A nanobody against glutaredoxin

Glutaredoxin is a small redox protein that uses glutathione to reduce disulfide bonds. The target here is a eukaryotic example, and the binder is a nanobody with three variable loops, CDR1, CDR2 and CDR3.

Target sequence: MALPKAKEIVSSNSVVVFSKTYCPFCVEVKKLFGSLDANYKVFELDTEPDGTEIQAALLQWTGQRTVPNVFIGGNHIGGCDDTTNLHNQGKLVPLLTSAGAVTKSTA

Starting nanobody: AVQLQASGGGFVQPGGSLRLSCAASGFDVEFDVMGWFRQAPGKEREFVSSIFIVADRINYADSVKGRFTISRDNSKNTVYLQMNSLRAEDTATYYCAKRDMYYPYGEYDYWGQGTQVTVSS

Here is the predicted structure of the unmutated complex.
């Protein structure tokens, strides 16, 4: 069942990137989360047996057909542009902190 | 500690308007999902509206679409529900709630005290 599986993945991980291995924007998003030392999960739709069905369920659920398809704290963020814009506005790290995806710094 | 204070309820005639407020403390509403729910006597609590402020994602129950508007003021750490074209079936206690941003995600775990909205002739 694709939709319940997609929801399980999203609800169980602080950051989820639905991705395809060959997608440059997916690579860009993964590099961004890696540079922030974020705890994130990648689901590579092009390598999973049910990837096509998962992608269709994501479209039904979120309205977004494209990859990367990013969720933080169980909530739909969008694609590469959406994620990058949050970062450029200084909002991505606070959001990741709220979701428990990065360690809070204490001074 | 997380605290949510809902206010702005009252008595109003059908077709009237009210604006509810939910003042939050202990967390930043911008980076969380805030929701409005309502419960009439003898009925289960039902979803009304939600907002994920930082991502600008808003949802409404079908029964209130076009009549209710959720909004926020980040400087006051407050979320609002503007209720227009009120009907008798909108009579309920209205609650604001905050989603849990920890595993498992998607549950509303923090609830304010309710504010009563009564729509009658």
């Amino acid at each position: 069942m694709a939709l319940p599986k997609a929801k399980e993945i999203v609800s169980s991980n602080s950051v989820v990137v639905f991705s395809k291995t060959y997608c440059p924007f997916c690579v860009e998003v993964k590099k961004l989360f890696g540079s922030l030392d974020a705890n994130y999960k990648v689901f590579e739709l092009d390598t999973e047996p049910d990837g096509t069905e998962i992608q269709a369920a994501l479209l039904q659920w979120t309205g977004q057909r494209t990859v990367p398809n990013v969720f933080i704290g169980g909530n739909h963020i969008g694609g590469c542009d959406d994620t990058t814009n949050l970062h450029n506005q200084g909002k991505l790290v606070p959001l990741l902190t709220s979701a428990g995806a990065v360690t809070k710094s204490t001074a | 500690a997380v605290q949510l204070q809902a206010s702005g309820g009252g008595f109003v005639q059908p077709g009237g308007s009210l604006r509810l407020s939910c003042a939050a403390s202990g967390f930043d509403v911008e980076f969380d999902v805030m929701g409005w729910f309502r419960q009439a006597p003898g009925k289960e609590r039902e979803f009304v509206s939600s907002i994920f402020i930082v991502a600008d994602r808003i949802n409404y129950a079908d029964s209130v679409k076009g009549r209710f508007t959720i909004s926020r003021d980040n400087s006051k750490n407050t979320v609002y529900l503007q209720m227009n074209s009120l009907r008798a079936e909108d009579t309920a206690t209205y609650y604001c709630a905050k989603r849990d941003m920890y595993y498992p995600y998607g549950e509303y775990d923090y609830w304010g005290q309710g504010t009563q909205v009564t729509v009658s002739s």

Residues are numbered sequentially along each chain, not by an antibody scheme. The site centres on the target's I72 to I77, where two strands meet at the G73–G74 turn. On one side lies a helical surface bearing L86, K91, P94, L95, S98 and A99. On the other, V10 to S14 run from a helix into a loop.

All structures and outcomes here are computed predictions, not measurements. Each round makes one or two swaps in the template, the best design so far, and is judged against it. The first template is the starting nanobody, which has no reliably predicted position on the target.

Round 1 pairs F52S in CDR2 with R99I in CDR3, where neither old residue has contacts that can yet be assigned. The result is a predicted loss. The variant cannot be placed reliably either, so contacts offer no explanation.

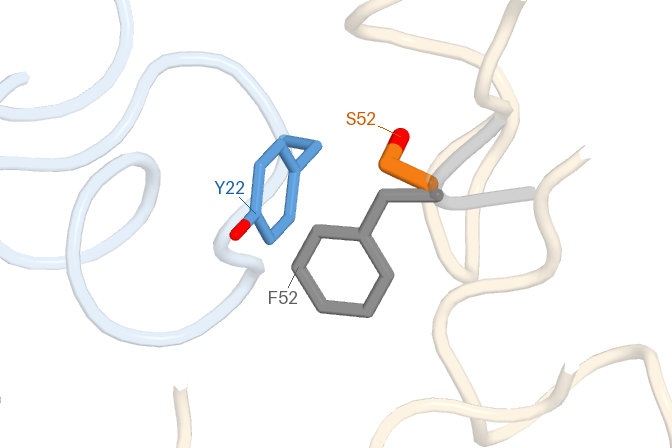
F52S near target Y22, with the old binder laid onto the new pose and, as in all close-ups, the old side chain gray, the new one orange and target residues blue. The close-ups each come from a single predicted structure, whose polar contacts are dashed; some don't hold up in repeat predictions, and the text doesn't count them.

Round 2 tries V54Y in CDR2 and P104L in CDR3, again with no known contacts to start from. This too gives a predicted loss. The binding position stays uncertain, and the starting nanobody remains the template.

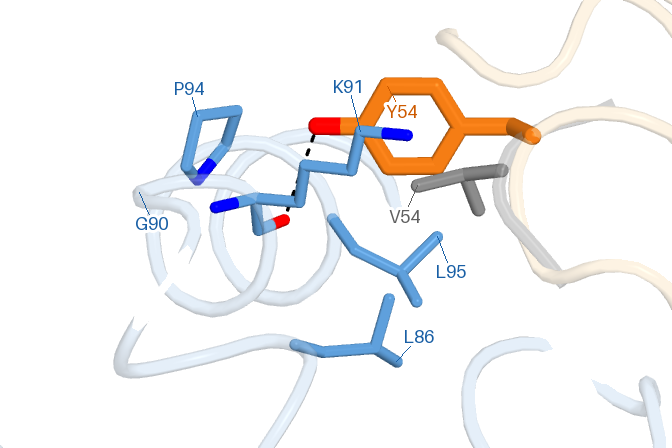
V54Y beside target L86, G90, K91, P94 and L95.

Round 3 makes A55L, enlarging a CDR2 alanine whose partners are likewise undefined. A predicted gain follows, and the swap enters the template. The nanobody now takes a definite position, with L55 against target I77 and L86. Leucine probably reaches a hydrophobic patch that a methyl group cannot cover.

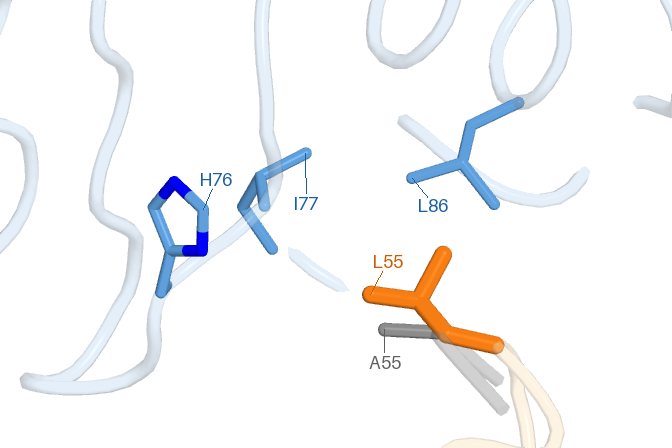
A55L with target H76, I77 and L86.

Round 4 turns to CDR1 with F31I, replacing a ring that rests on target K91, P94 and L95. The swap brings a predicted loss, and the complex is no longer well defined. Isoleucine is also hydrophobic, so the ring's reach and flat shape seem to matter on this helical surface.

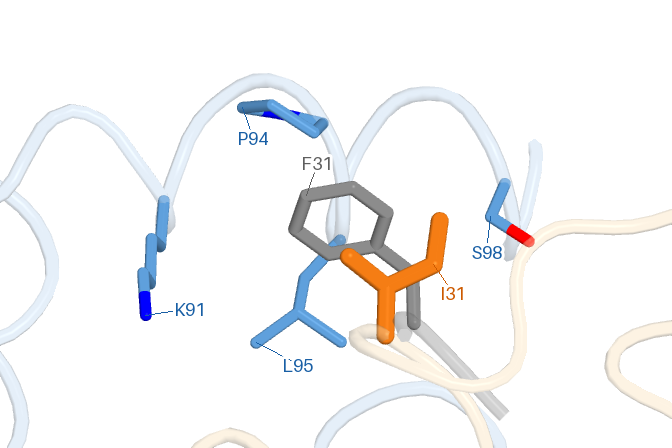
F31I facing target K91, P94, L95 and S98.

In round 5 the swap is Y105P in CDR3. The tyrosine lies along target S11 to S14 and G73, and its backbone hydrogen-bonds to that of S11. The outcome is a predicted loss. Proline touches only target G74, and the nanobody's Y103 leaves target S12. Rigid and lacking an amide hydrogen, proline may reshape the loop as well as cover less surface.

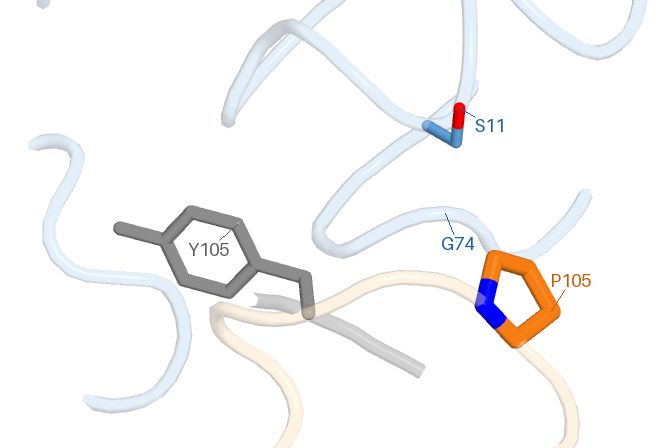
Y105P near target S11 and G74, with the old binder laid onto the new pose.

Round 6 tests M101F, at a CDR3 methionine that contacts target G73 and A99. It yields a predicted loss, with no dependable placement of the nanobody. A flexible chain may fit between turn and helix more easily than a rigid ring.

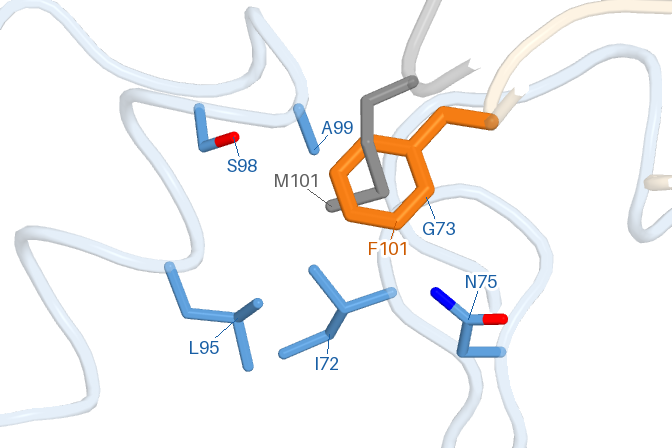
M101F among target I72, G73, N75, L95, S98 and A99.

Round 7 makes R57L in CDR2, where the arginine hydrogen-bonds to both the backbone and the side chain of target H76. The predicted loss is large, and the binding position becomes uncertain. A leucine side chain cannot donate hydrogen bonds, which likely removes an anchor on the target's strand.

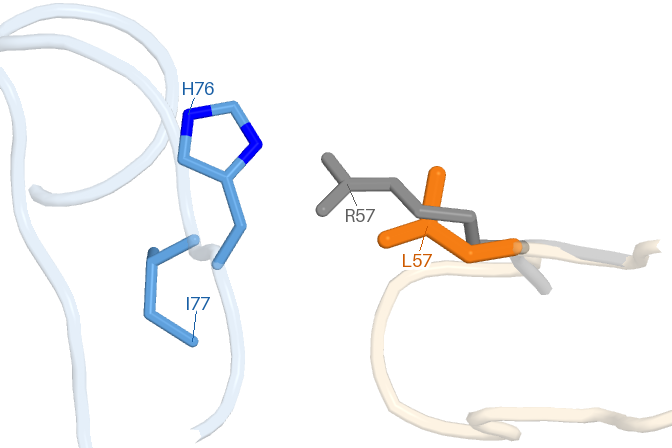
R57L at target H76 and I77, with the variant laid onto the template's pose.

Round 8 introduces R99Y at a CDR3 arginine that hydrogen-bonds to target N75. A predicted loss results, leaving no trustworthy contacts to inspect. Tyrosine can form hydrogen bonds too, but its stiff ring probably cannot present the hydroxyl where arginine puts its tip.

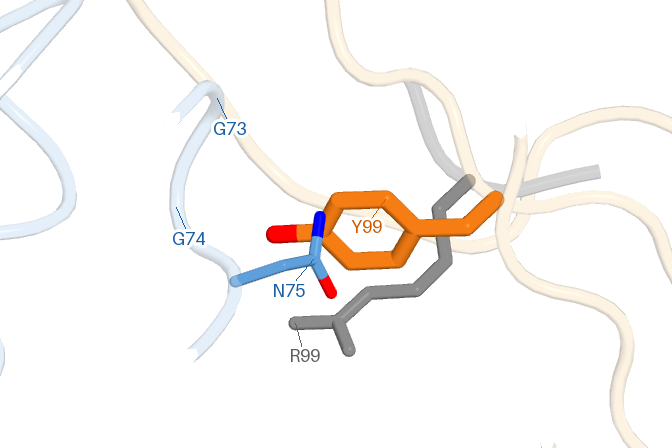
R99Y beside target G73, G74 and N75.

Round 9 applies F31K to the ring lying on target K91, P94 and L95. Here there is a large predicted loss, and the nanobody has no settled position. Lysine fares worse than isoleucine did, plausibly because it both removes the ring and brings a positive charge to a nonpolar patch beside target K91.

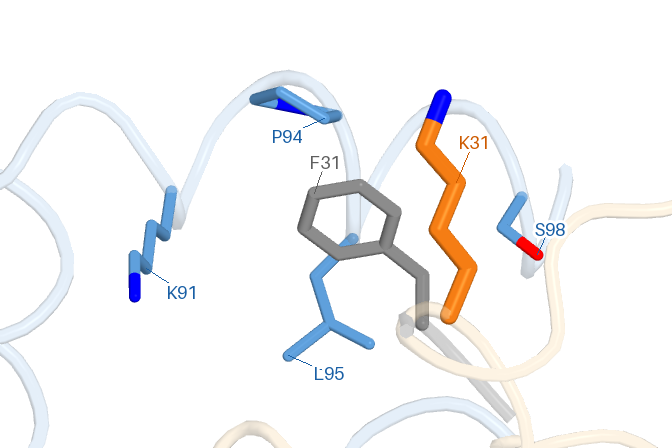
F31K at target K91, P94, L95 and S98, with the variant laid onto the template's pose.

Round 10 makes Y102R, at a CDR3 tyrosine with no consistent hold on the target. The swap earns a predicted gain and joins L55 in the template. R102 lies against target A99, near the end of a helix, where exposed carbonyls may favor a positive charge. Meanwhile the nanobody's Y103 leaves target S12, and its Y105 gives up the backbone bond to target S11 and the contact with N13, so contacts alone do not explain the gain.

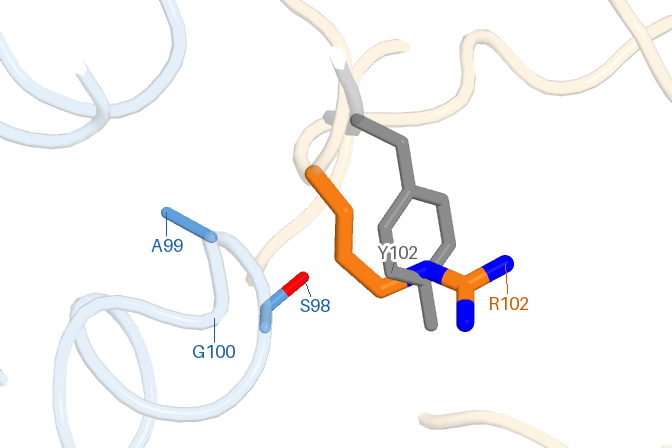
Y102R with target S98, A99 and G100.

Round 11 combines P104Q and G106R in CDR3. The proline sits against target S11 and G74, while the glycine has no regular partner. Together they give a predicted gain, and both are kept. Q104 makes no lasting contact, but R106 lies over target G73 and G74 and hydrogen-bonds to the backbone of V10, S11, N13 and G73. The nanobody's Y103 now meets target S12 and N13, while its Y105 leaves target S11. Arginine suits a cluster of backbone carbonyls, though removing the proline may also help the loop adjust, and the two effects cannot be separated.

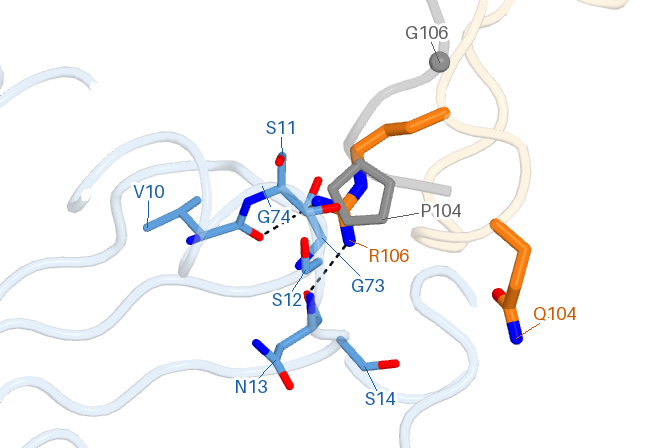
P104Q and G106R near target V10 to S14, G73 and G74.

Round 12 pairs F52Y with R102K. F52 presses on target N75, I77 and L95, whereas R102 now only grazes S98, A99 and G100. The pair produces a predicted loss. K102 keeps the same faint contacts, and Y52 retains N75 and L95 but loses I77. An added hydroxyl may sit poorly on this largely nonpolar surface, although the lysine could share the blame.

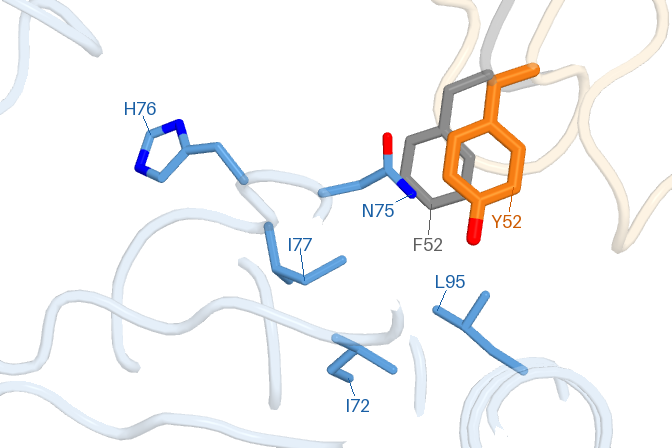
F52Y among target I72, N75, H76, I77 and L95.

Round 13 brings D32H in CDR1 and Y103S in CDR3. The aspartate just brushes target S98, and the tyrosine rests on S12 and N13. The outcome is a predicted gain, so both swaps pass into the template. H32 makes fuller contact with target S98, while S103 only skims S11. Better packing on the helix may outweigh the contacts given up, but neither swap is tested alone.

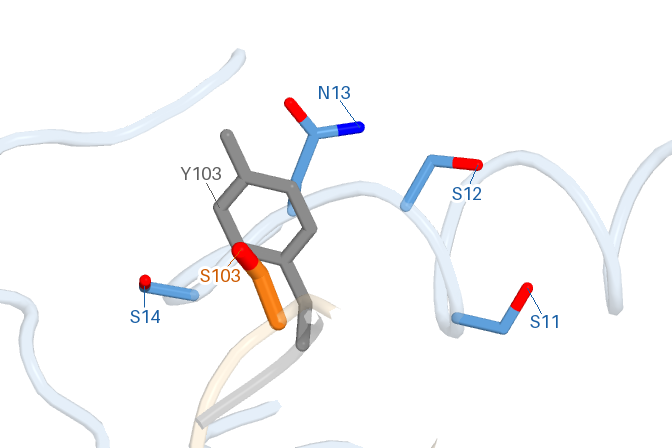
Y103S beside target S11, S12, N13 and S14.

Round 14 combines F31V and F52Y. F31 covers target K91, P94 and L95, and its backbone now hydrogen-bonds to S98, while F52 meets N75, I77 and L95. A large predicted loss follows, and the nanobody can no longer be placed with confidence. Altering both rings that meet target L95 probably disrupts the hydrophobic centre of the interface, though each swap's share is unknown.

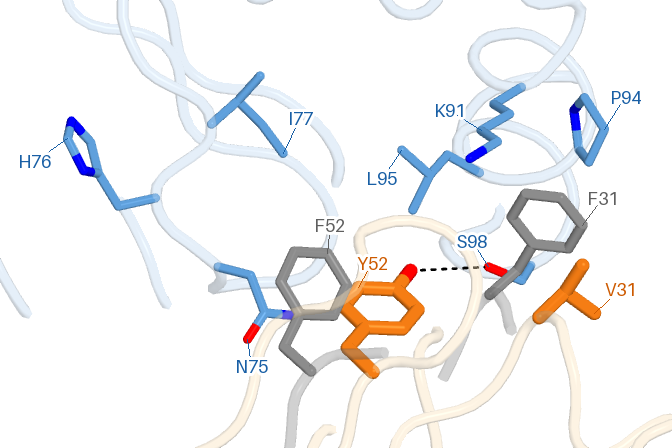
F31V and F52Y with target N75, H76, I77, K91, P94, L95 and S98.

Round 15 repeats R99Y on the current template, where the arginine still hydrogen-bonds to target N75. This time the predicted loss is large, again without a reliable binding position. The contacts acquired since round 8 apparently cannot compensate for the swap.

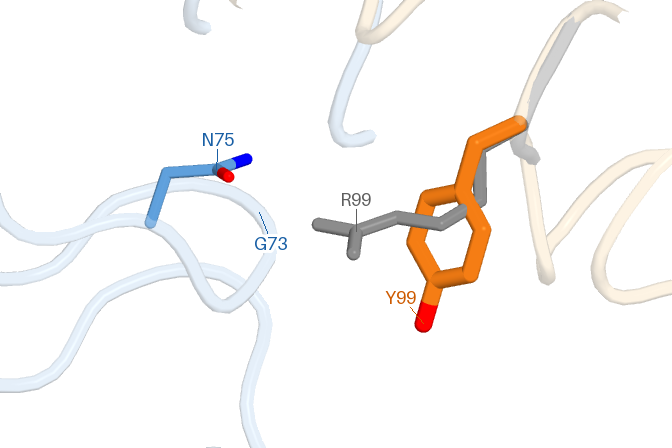
R99Y near target G73 and N75, with the variant laid onto the template's pose.

Round 16 tests F52M alone, replacing the ring that spans target N75, I77 and L95. It ends in a large predicted loss. M52 keeps only N75, and although the nanobody's M101 picks up target L95, hydrogen bonds disappear from R57 to the target's H76 side chain, from R99 to target N75 and from R106 to the target's S11 backbone. The ring seems both to cover the hydrophobic patch and to hold the nanobody in register for polar contacts elsewhere.

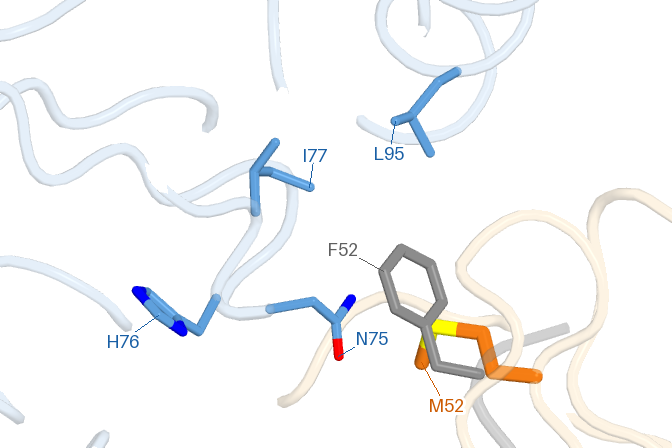
F52M facing target N75, H76, I77 and L95.

Round 17 makes F31L, at the residue that lies across target K91, P94 and L95 and bonds through its backbone to S98. The swap causes a large predicted loss. L31 touches only P94, suggesting that even a bulky aliphatic side chain cannot span the surface that the ring covers.

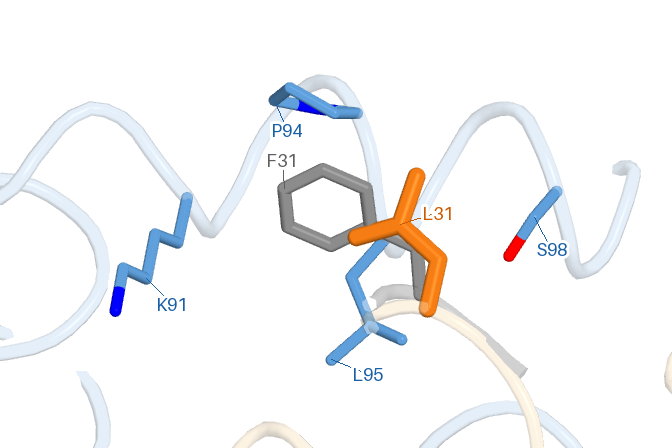
F31L with target K91, P94, L95 and S98.

The best design overall is the template from round 13, carrying D32H, A55L, Y102R, Y103S, P104Q and G106R. It represents a large predicted gain over the start, and its interface is modelled with confidence.

Final nanobody: AVQLQASGGGFVQPGGSLRLSCAASGFDVEFHVMGWFRQAPGKEREFVSSIFIVLDRINYADSVKGRFTISRDNSKNTVYLQMNSLRAEDTATYYCAKRDMRSQYREYDYWGQGTQVTVSS

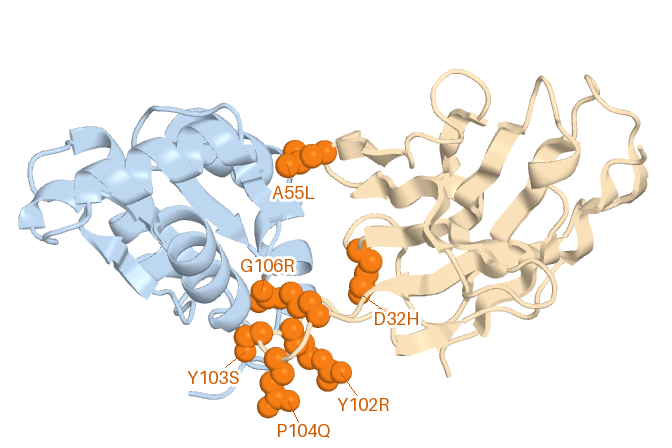
The whole final complex, with the target pale blue, the nanobody pale orange and side chains that differ from the start as orange spheres.

The predictions favor a binder with phenylalanines on either side of target L95: F31 on the helical patch with K91 and P94, and F52 toward the strand at N75 and I77. Aliphatic side chains extend this centre, with L55 on target I77 and V54 on target K91. At the helical rim, the nanobody's E30 forms a salt bridge with target K91, a contact no round tests, while H32 and R102 rest on target S98 and A99, respectively. The polar parts of the site favor long hydrogen-bond donors: R57 for target H76, R99 for target N75 and, though introduced only alongside Q104, R106 for the target backbone at S11, N13 and G73.

The predictions argue against aliphatic or positively charged replacements for F31, methionine and possibly tyrosine in place of F52, and trading R57 for leucine or R99 for tyrosine. On the earlier template where they are tried, phenylalanine at 101 and proline at 105 are also disfavored. Hydrophobicity alone appears insufficient here: predicted binding is best with flat nonpolar rings at the centre and arginines reaching the polar groups around them.